Engineer: The target is an ArsR family transcriptional regulator from Methanosarcinaceae, with this sequence: MTEGIDELDAYFAQREEPSEERTVKQEHIMMEKIAINPARRKILRIVGIYGKSPEQLKEESELSDFFFKYHMDLLLGENILKLEEGTYRLTKIGIGMHDSVC

The starting binder is a nanobody: EVQLVESGGGLVQPGGSLRLSCAASGRTIDNYLMAWYRQAPGKGRELVAGIIDERYTKYADSVKGRFTISRDNAKNTLYLQMNSLRPEDTAVYYCAAVNPSDVVTGAFKPDEFDYWGQGTLVTVSS

Computed backbone of the complex, before any changes:
């Protein structure tokens, strides 16, 4: 297995098509890799249980446009975050991840 | 520890093409933030192109549409395809890499990169 974000990008490229099944172990390993990154941890903490607007999240994250798009695409694509009525919120999966790392 | 070695530089006429390679060794860099920088004589280093995960790329305005950054994770190698070369592209080109977990903002500042190659010279001249 490659050590990288490349596997996550390949996974994201496939999410809007019929997906290949992943084993429980592969899913766990990928979620751990998502949770270890400091920028993604900060995004989860800022969103919290009350949610954040896109503008507030971008500002508070202090990320460049490049990194913000990269990390948000990953978190949205993995169903860790969702956009509801103009507000980013944690999904059920996202709440679990937030509680384990924040 | 990561070691980066650039190759593919040389002398080329304006309008020509070159492909630079940056071979990484020491450890796998599949998830690293990587970039090409260049430095012309008497000038500072400037970003040429950056990449994370094959899909997320950034280019300096001066090279957009002419240069393409890419990576081949099976070969642990970063590439820069340079087309429609101009005399102002003359510079020493450097490969740089950093673990994205060690980078806070992702703004592509040179001091954010931990690993650098020794450079390869590209000369564009008649």
């Amino acid at each position: 297995m490659t050590e990288g974000i490349d596997e996550l990008d390949a996974y994201f490229a496939q999410r809007e098509e019929p997906s290949e099944e992943r084993t429980v172990k592969q899913e766990h390993i990928m979620m751990e890799k998502i949770a270890i990154n400091p920028a993604r941890r900060k995004i989860l903490r800022i969103v919290g249980i009350y949610g954040k607007s896109p503008e507030q999240l971008k500002e508070e994250s202090e990320l460049s446009d490049f990194f913000f798009k990269y990390h948000m695409d990953l978190l949205l694509g993995e169903n860790i975050l969702k956009l509801e009525e103009g507000t980013y919120r944690l999904t059920k999966i996202g709440i679990g991840m937030h509680d384990s790392v924040c | 520890e990561v070691q980066l070695v650039e190759s593919g530089g040389g002398l080329v006429q304006p309008g020509g093409s070159l492909r630079l390679s940056c071979a990484a060794s020491g450890r796998t860099i599949d998830n690293y933030l990587m970039a090409w920088y260049r430095q012309a004589p008497g000038k500072g280093r400037e970003l040429v192109a950056g990449i994370i995960d094959e899909r997320y790329t950034k280019y300096a305005d001066s090279v957009k549409g002419r240069f393409t950054i890419s990576r081949d994770n099976a070969k642990n190698t970063l590439y820069l395809q340079m087309n429609s070369l101009r005399p102002e592209d003359t510079a020493v080109y450097y490969c740089a890499a950093v673990n994205p977990s060690d980078v806070v903002t992702g703004a592509f500042k040179p001091d954010e990169f931990d690993y650098w190659g020794q450079g390869t010279l590209v000369t564009v001249s008649s």

How does it sit?

Analyst: The structures and binding effects here are all predictions from modelled interfaces, not measurements. Numbering is sequential along each chain, without an antibody scheme.

Binder L33, I52, Y56, K58, V103 and F108 gather around a helical aromatic patch, target F66, F67 and Y70. In CDR2, Y56 hydrogen-bonds to target D73, R55 bonds to the backbone of target D9, and D53 lies near that residue's like charge. In CDR3, the backbones of T105 and G106 bond to target loop residue S64.

Engineer: Would you expect the binder mutation S101→Y to destabilise the complex?

Analyst: Yes, it likely does. This CDR3 serine only grazes target N37 and P38, and the mutant has no reliable pose. The ring may be too bulky there.

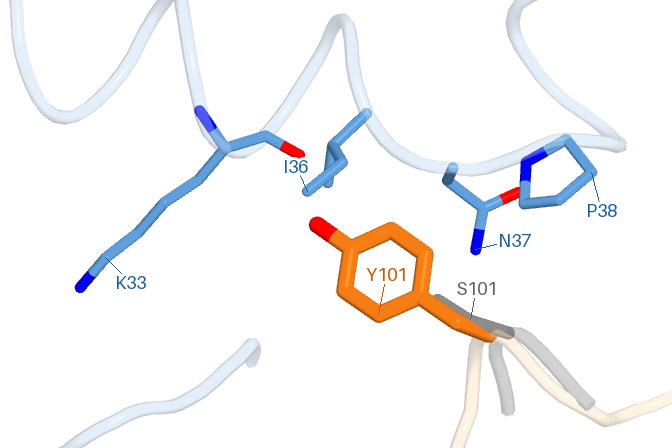
S101→Y overlaid on the earlier pose, with the old side chain gray, the new one orange and target K33, I36, N37 and P38 blue. In every panel, a dashed line is a polar contact in that particular model; the discussion ignores those that don't recur across predictions.

Engineer: Claim: T105→Q binds better than the starting design. Agree or disagree?

Analyst: Disagree; it is predicted to bind worse. T105 holds target S64 through its backbone, and the mutant cannot be placed with confidence. Branched threonine may help shape the loop for those bonds.

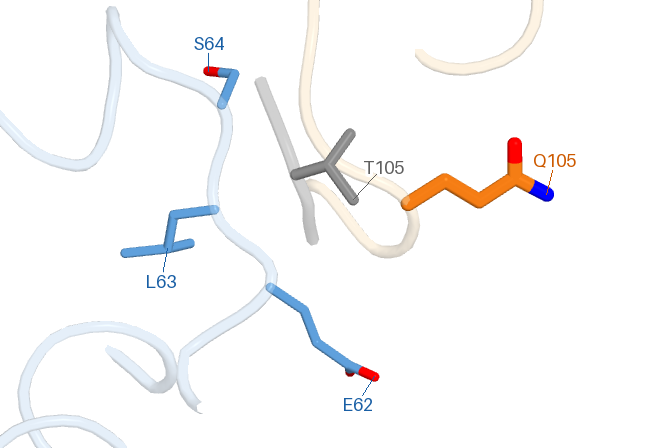
T105→Q overlaid on the earlier pose, near target E62, L63 and S64.

Engineer: If we swap in A107→T, does the binder hold on any differently?

Analyst: Yes, its predicted hold weakens. Alanine just brushes target S64, and threonine leaves the pose uncertain, perhaps by crowding this part of CDR3.

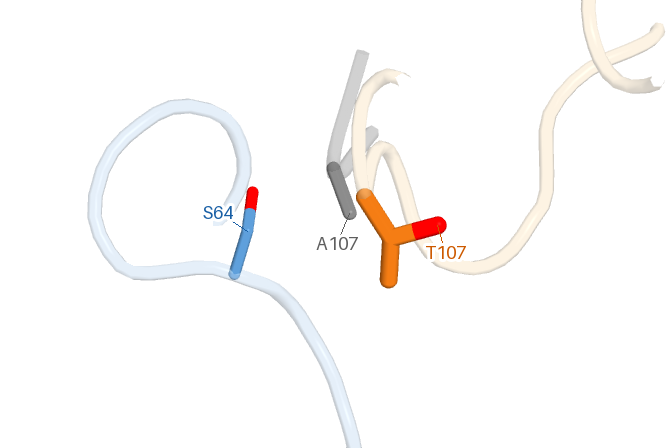
A107→T beside target S64.

Engineer: Would you expect D53→N/V104→G to destabilise the complex?

Analyst: Yes, that is likely. D53 rests against target D9 and Y70, while V104 skims target L63 and F67. Asparagine should ease the repulsion and glycine may loosen CDR3, but no dependable pose emerges and their effects cannot be separated.

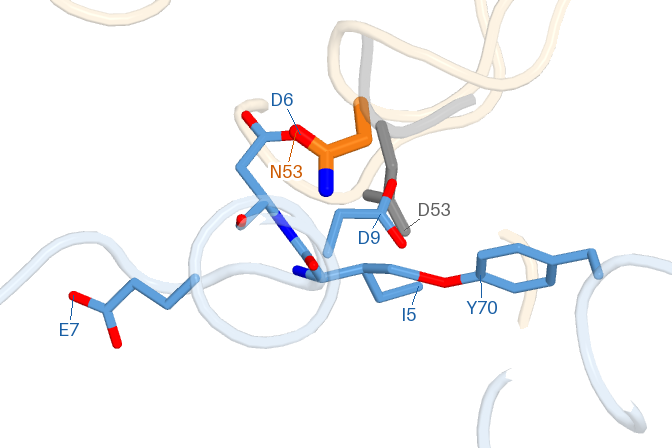
D53→N overlaid on the earlier pose, near target D9 and Y70.

Engineer: Claim: T105→G is a better binder. Do you agree?

Analyst: No, predicted binding is worse. Glycine could in principle make the same backbone bonds to target S64, yet the pose is unresolved. As with glutamine, losing threonine's branch may unsettle the loop.

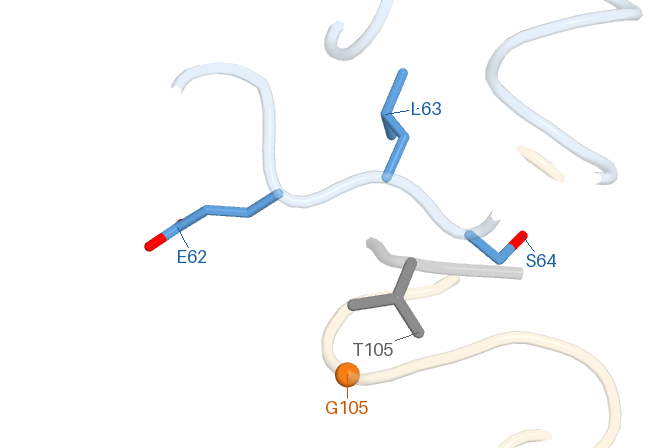
T105→G overlaid on the earlier pose, near target E62, L63 and S64.

Engineer: Does swapping in Y56→F/S101→D change the hold?

Analyst: Yes, it is predicted to hold better, becoming the best design so far. F56 gives up the hydroxyl bond to target D73 but packs against it, adding target Y11 and K69 to F66 and Y70. D101 hydrogen-bonds to target N37, which serine only grazed, and binder R55 gains a salt bridge to D73. Either mutation could be responsible.

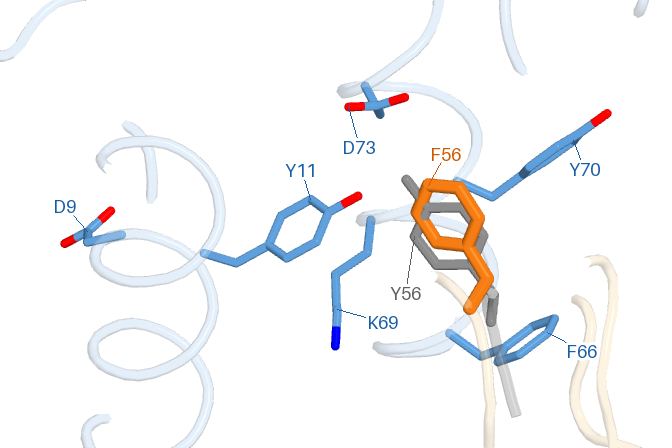
Y56→F among target Y11, F66, K69, Y70 and D73.

Engineer: From there, would you expect F56→R/G106→V to destabilise the complex?

Analyst: Yes, likely by a lot, and no trustworthy pose remains. Arginine replaces a ring packed against target F66 and Y70, while valine may distort the backbone that bonds to target S64. Either could do the damage.

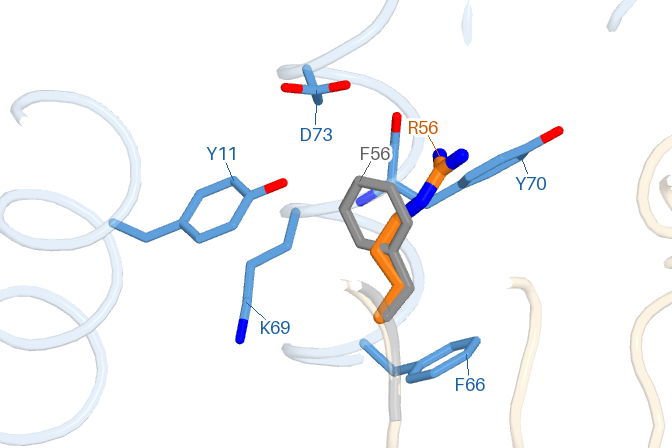
F56→R overlaid on the earlier pose, near target F66, K69, Y70 and D73.

Engineer: Claim: F56→H beats the best design so far. Agree or disagree?

Analyst: Agree; predicted binding is far better, so H56 carries forward. It loses target Y11 but keeps the packing against F66, K69, Y70 and D73, and hydrogen-bonds to D73. Binder R55 also gains a backbone bond with target K69. A compact polar ring seems to suit a spot where aromatics meet an acid.

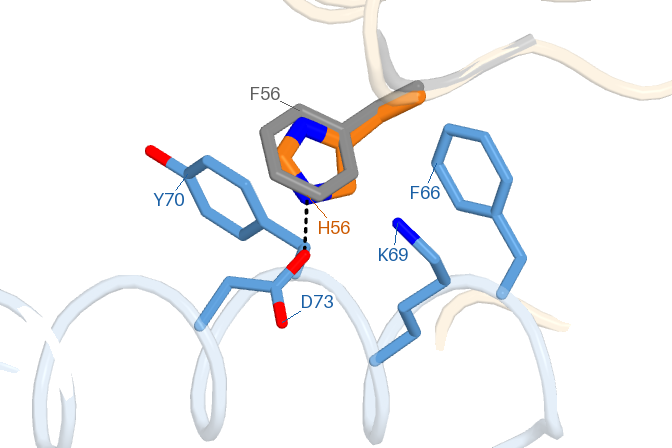
F56→H near target F66, K69, Y70 and D73, with the old binder overlaid on the new pose.

Engineer: If we swap in V103→W, does the hold differ?

Analyst: Yes, it is expected to weaken. Valine sits against target F67, whereas tryptophan reaches to target P38 and A39. Binder P100 also loses F67, and D101 its bond to target N37, suggesting that the large ring disturbs its neighbours.

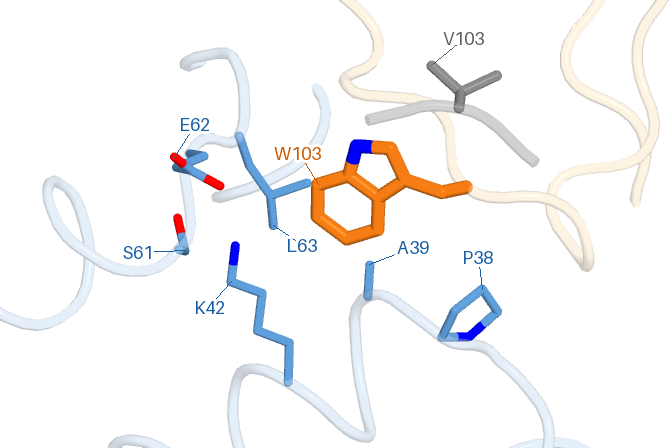
V103→W near target P38, A39 and L63, with the old binder overlaid on the new pose.

Engineer: Would A107→G destabilise the complex?

Analyst: No, stability likely stays about the same, and A107 is kept. Both residues merely brush target S64, so the methyl group seems to add little.

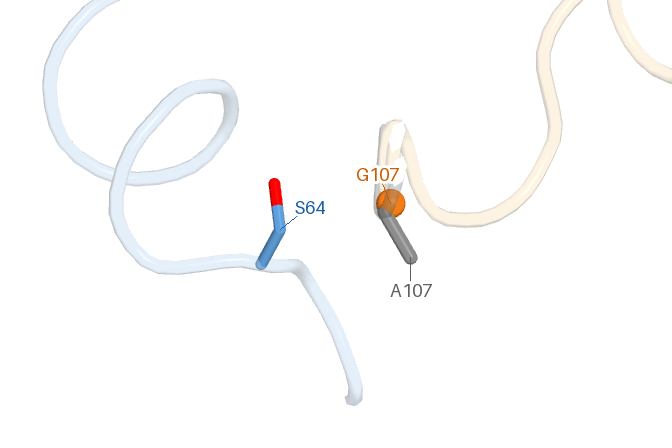
A107→G beside target S64.

Engineer: Claim: P100→I improves binding. Agree or disagree?

Analyst: Agree; the predicted gain is large, making this the best design so far. Proline packs against target F67. Isoleucine keeps that, adds target Y70 and makes a backbone hydrogen bond to target N37, plausibly using the amide hydrogen that proline lacks. Binder D101 now packs against N37 too, although R55 loses its bond to target K69.

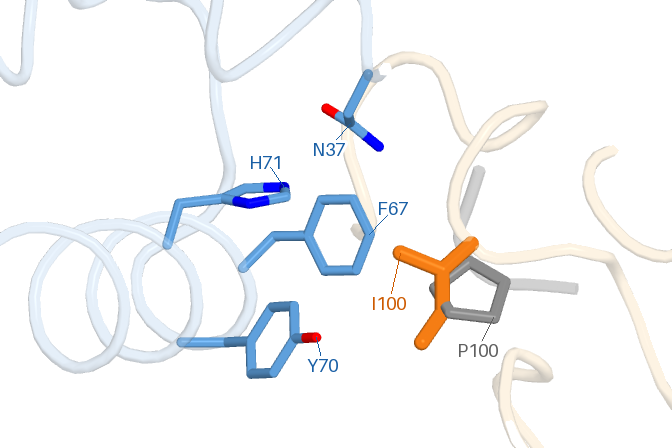
P100→I among target N37, F67, Y70 and H71.

Engineer: With L33→Y/D101→M, does the binder hold on differently?

Analyst: Yes, the modelled hold is far weaker. In CDR1, Y33 adds target F67 to leucine's contact with F66. M101 lies against target I36, N37 and P38, without aspartate's hydrogen bond. The pose shifts and binder I100 loses F67, so the added packing apparently fails to repay the losses.

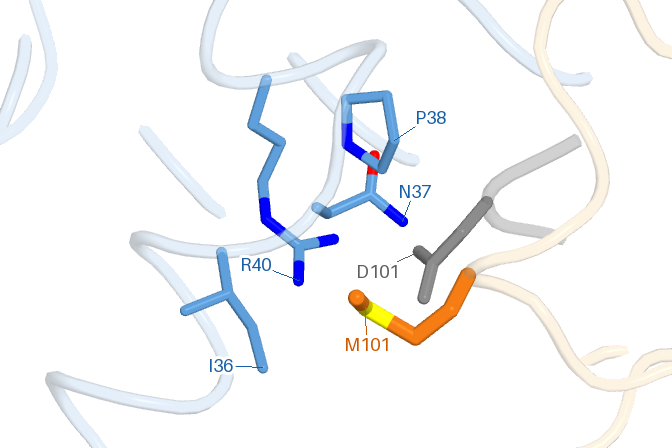
D101→M beside target I36, N37, P38 and R40.

Engineer: Would you expect I100→Y to destabilise the complex?

Analyst: Yes, likely severely. Tyrosine adds target F66 to F67 and Y70 but loses the backbone bond to target N37. In the shifted pose, binder D101 gains polar contacts with target N37, R40 and Y70, while binder L33, I52 and H56 lose F66, Y70 and K69 respectively. The ring may push those partners away.

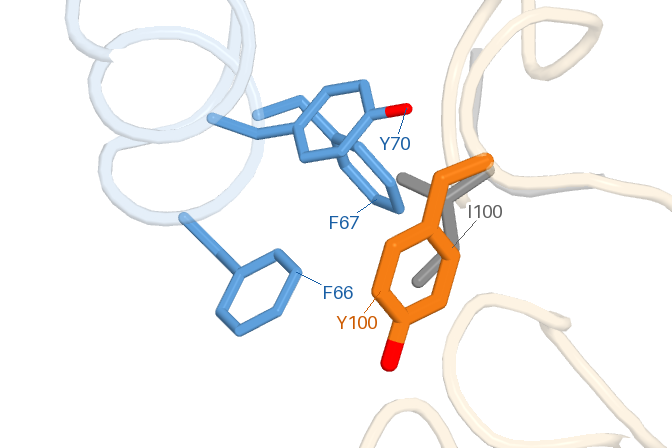
I100→Y near target F66, F67 and Y70, with the old binder overlaid on the new pose.

Engineer: Claim: D101→Y/V103→I binds better than the best design so far. Agreed?

Analyst: No, it is predicted to bind far worse. I103 still meets target F67, but Y101 touches target N37 without bonding to it. Binder I100 loses its N37 bond too, and H56 its packing against target D73. The lost bonds are a plausible cause, though neither mutation is isolated.

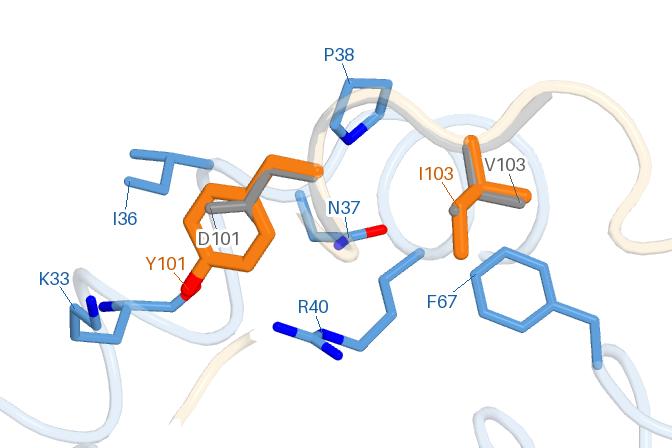
D101→Y/V103→I near target N37, P38 and F67, with the old binder overlaid on the new pose.

Engineer: If we swap in I52→Y/D53→G, does the hold change?

Analyst: Yes, the predicted hold drops sharply. In CDR2, I52 nestles against target F66, F67 and Y70, while D53 only grazes Y70, and the mutant has no reliable pose. Tyrosine may be too bulky for that aromatic cluster, or glycine may slacken the loop.

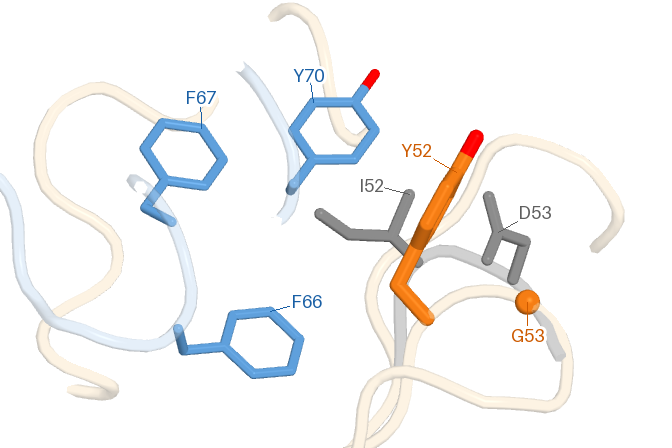
I52→Y/D53→G near target F66, F67 and Y70.

Engineer: Would V103→Y destabilise the complex?

Analyst: Yes, likely by a wide margin. Tyrosine packs against target F67 as valine does, but binder I100 loses that contact. Like tryptophan, it seems too large to share the space with position 100.

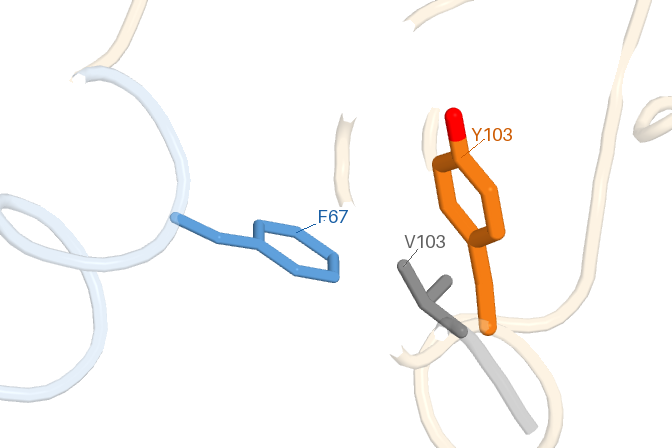
V103→Y beside target F67.

Engineer: Claim: I100→N is the better binder. Agree or disagree?

Analyst: Disagree; computed binding is worse. The backbone bond to target N37 survives, but packing against target F67 and Y70 disappears. That suggests the hydrophobic side chain matters in its own right.

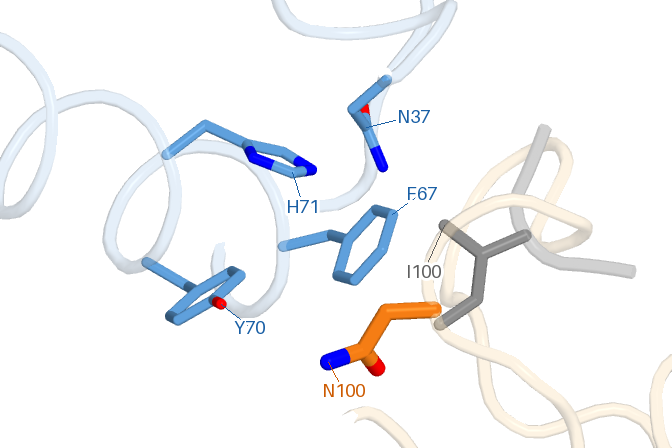
I100→N among target N37, F67, Y70 and H71.

Engineer: Does R55→D/I100→L alter the hold?

Analyst: Yes, it is predicted to loosen. Position 55 only skims target K69 with either charge, and leucine keeps isoleucine's contacts. Binder D101 loses its packing against target N37, but the contacts do little to explain the result or assign blame.

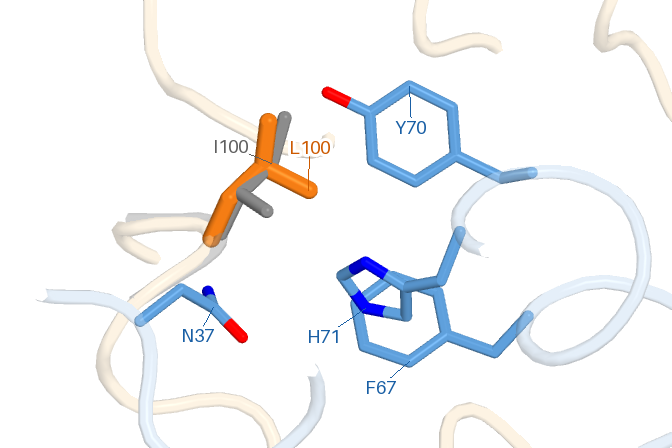
I100→L among target N37, F67, Y70 and H71.

Engineer: Would you expect D53→G/A107→V to destabilise the complex?

Analyst: Yes, the complex is likely less stable. Glycine loses aspartate's faint contact with target Y70, while V107 still brushes target S64. The pose shifts, costing binder L33 its packing against target F66, and D101 its packing against target N37. Either a more flexible CDR2 or a crowded CDR3 could explain it.

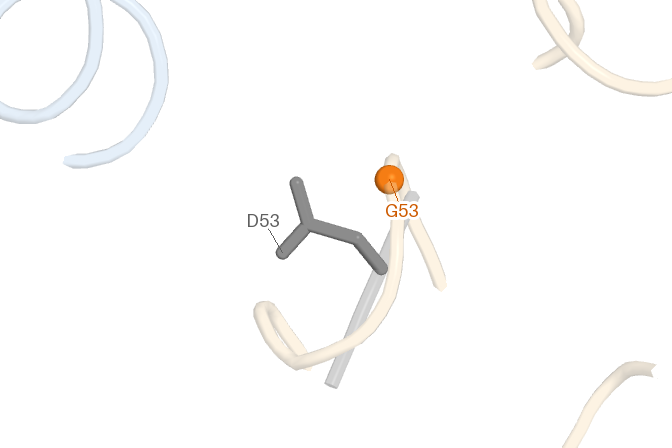
D53→G, with the old binder overlaid on the new pose.

Engineer: Which design comes out best overall?

Analyst: The one carrying Y56→H/P100→I/S101→D, which has a confidently modelled interface and is predicted to bind far better than the start: EVQLVESGGGLVQPGGSLRLSCAASGRTIDNYLMAWYRQAPGKGRELVAGIIDERHTKYADSVKGRFTISRDNAKNTLYLQMNSLRPEDTAVYYCAAVNIDDVVTGAFKPDEFDYWGQGTLVTVSS

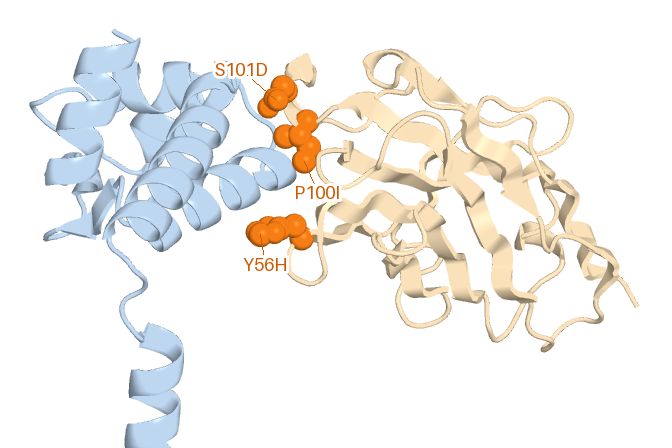
The whole final complex, with the target pale blue, the binder pale orange and the side chains that differ from the start as orange spheres.

Engineer: What does this target want from a binder?

Analyst: The predictions favor close packing around target F66, F67 and Y70, supplied by binder L33, I52, H56, K58, I100, V103 and F108, with hydrogen bonds around the edge. Position 56 does best as a compact ring that bonds to target D73. Position 100 suits a medium hydrophobic residue, particularly isoleucine, whose backbone can bond to target N37. Aspartate at 101 also engages N37, though its benefit is never isolated.

They also favor keeping T105 and G106 against target S64, valine at 103, and alanine or glycine at 107. They argue against large aromatics at 100, 101 and 103, and against extra contacts that come at the cost of existing ones.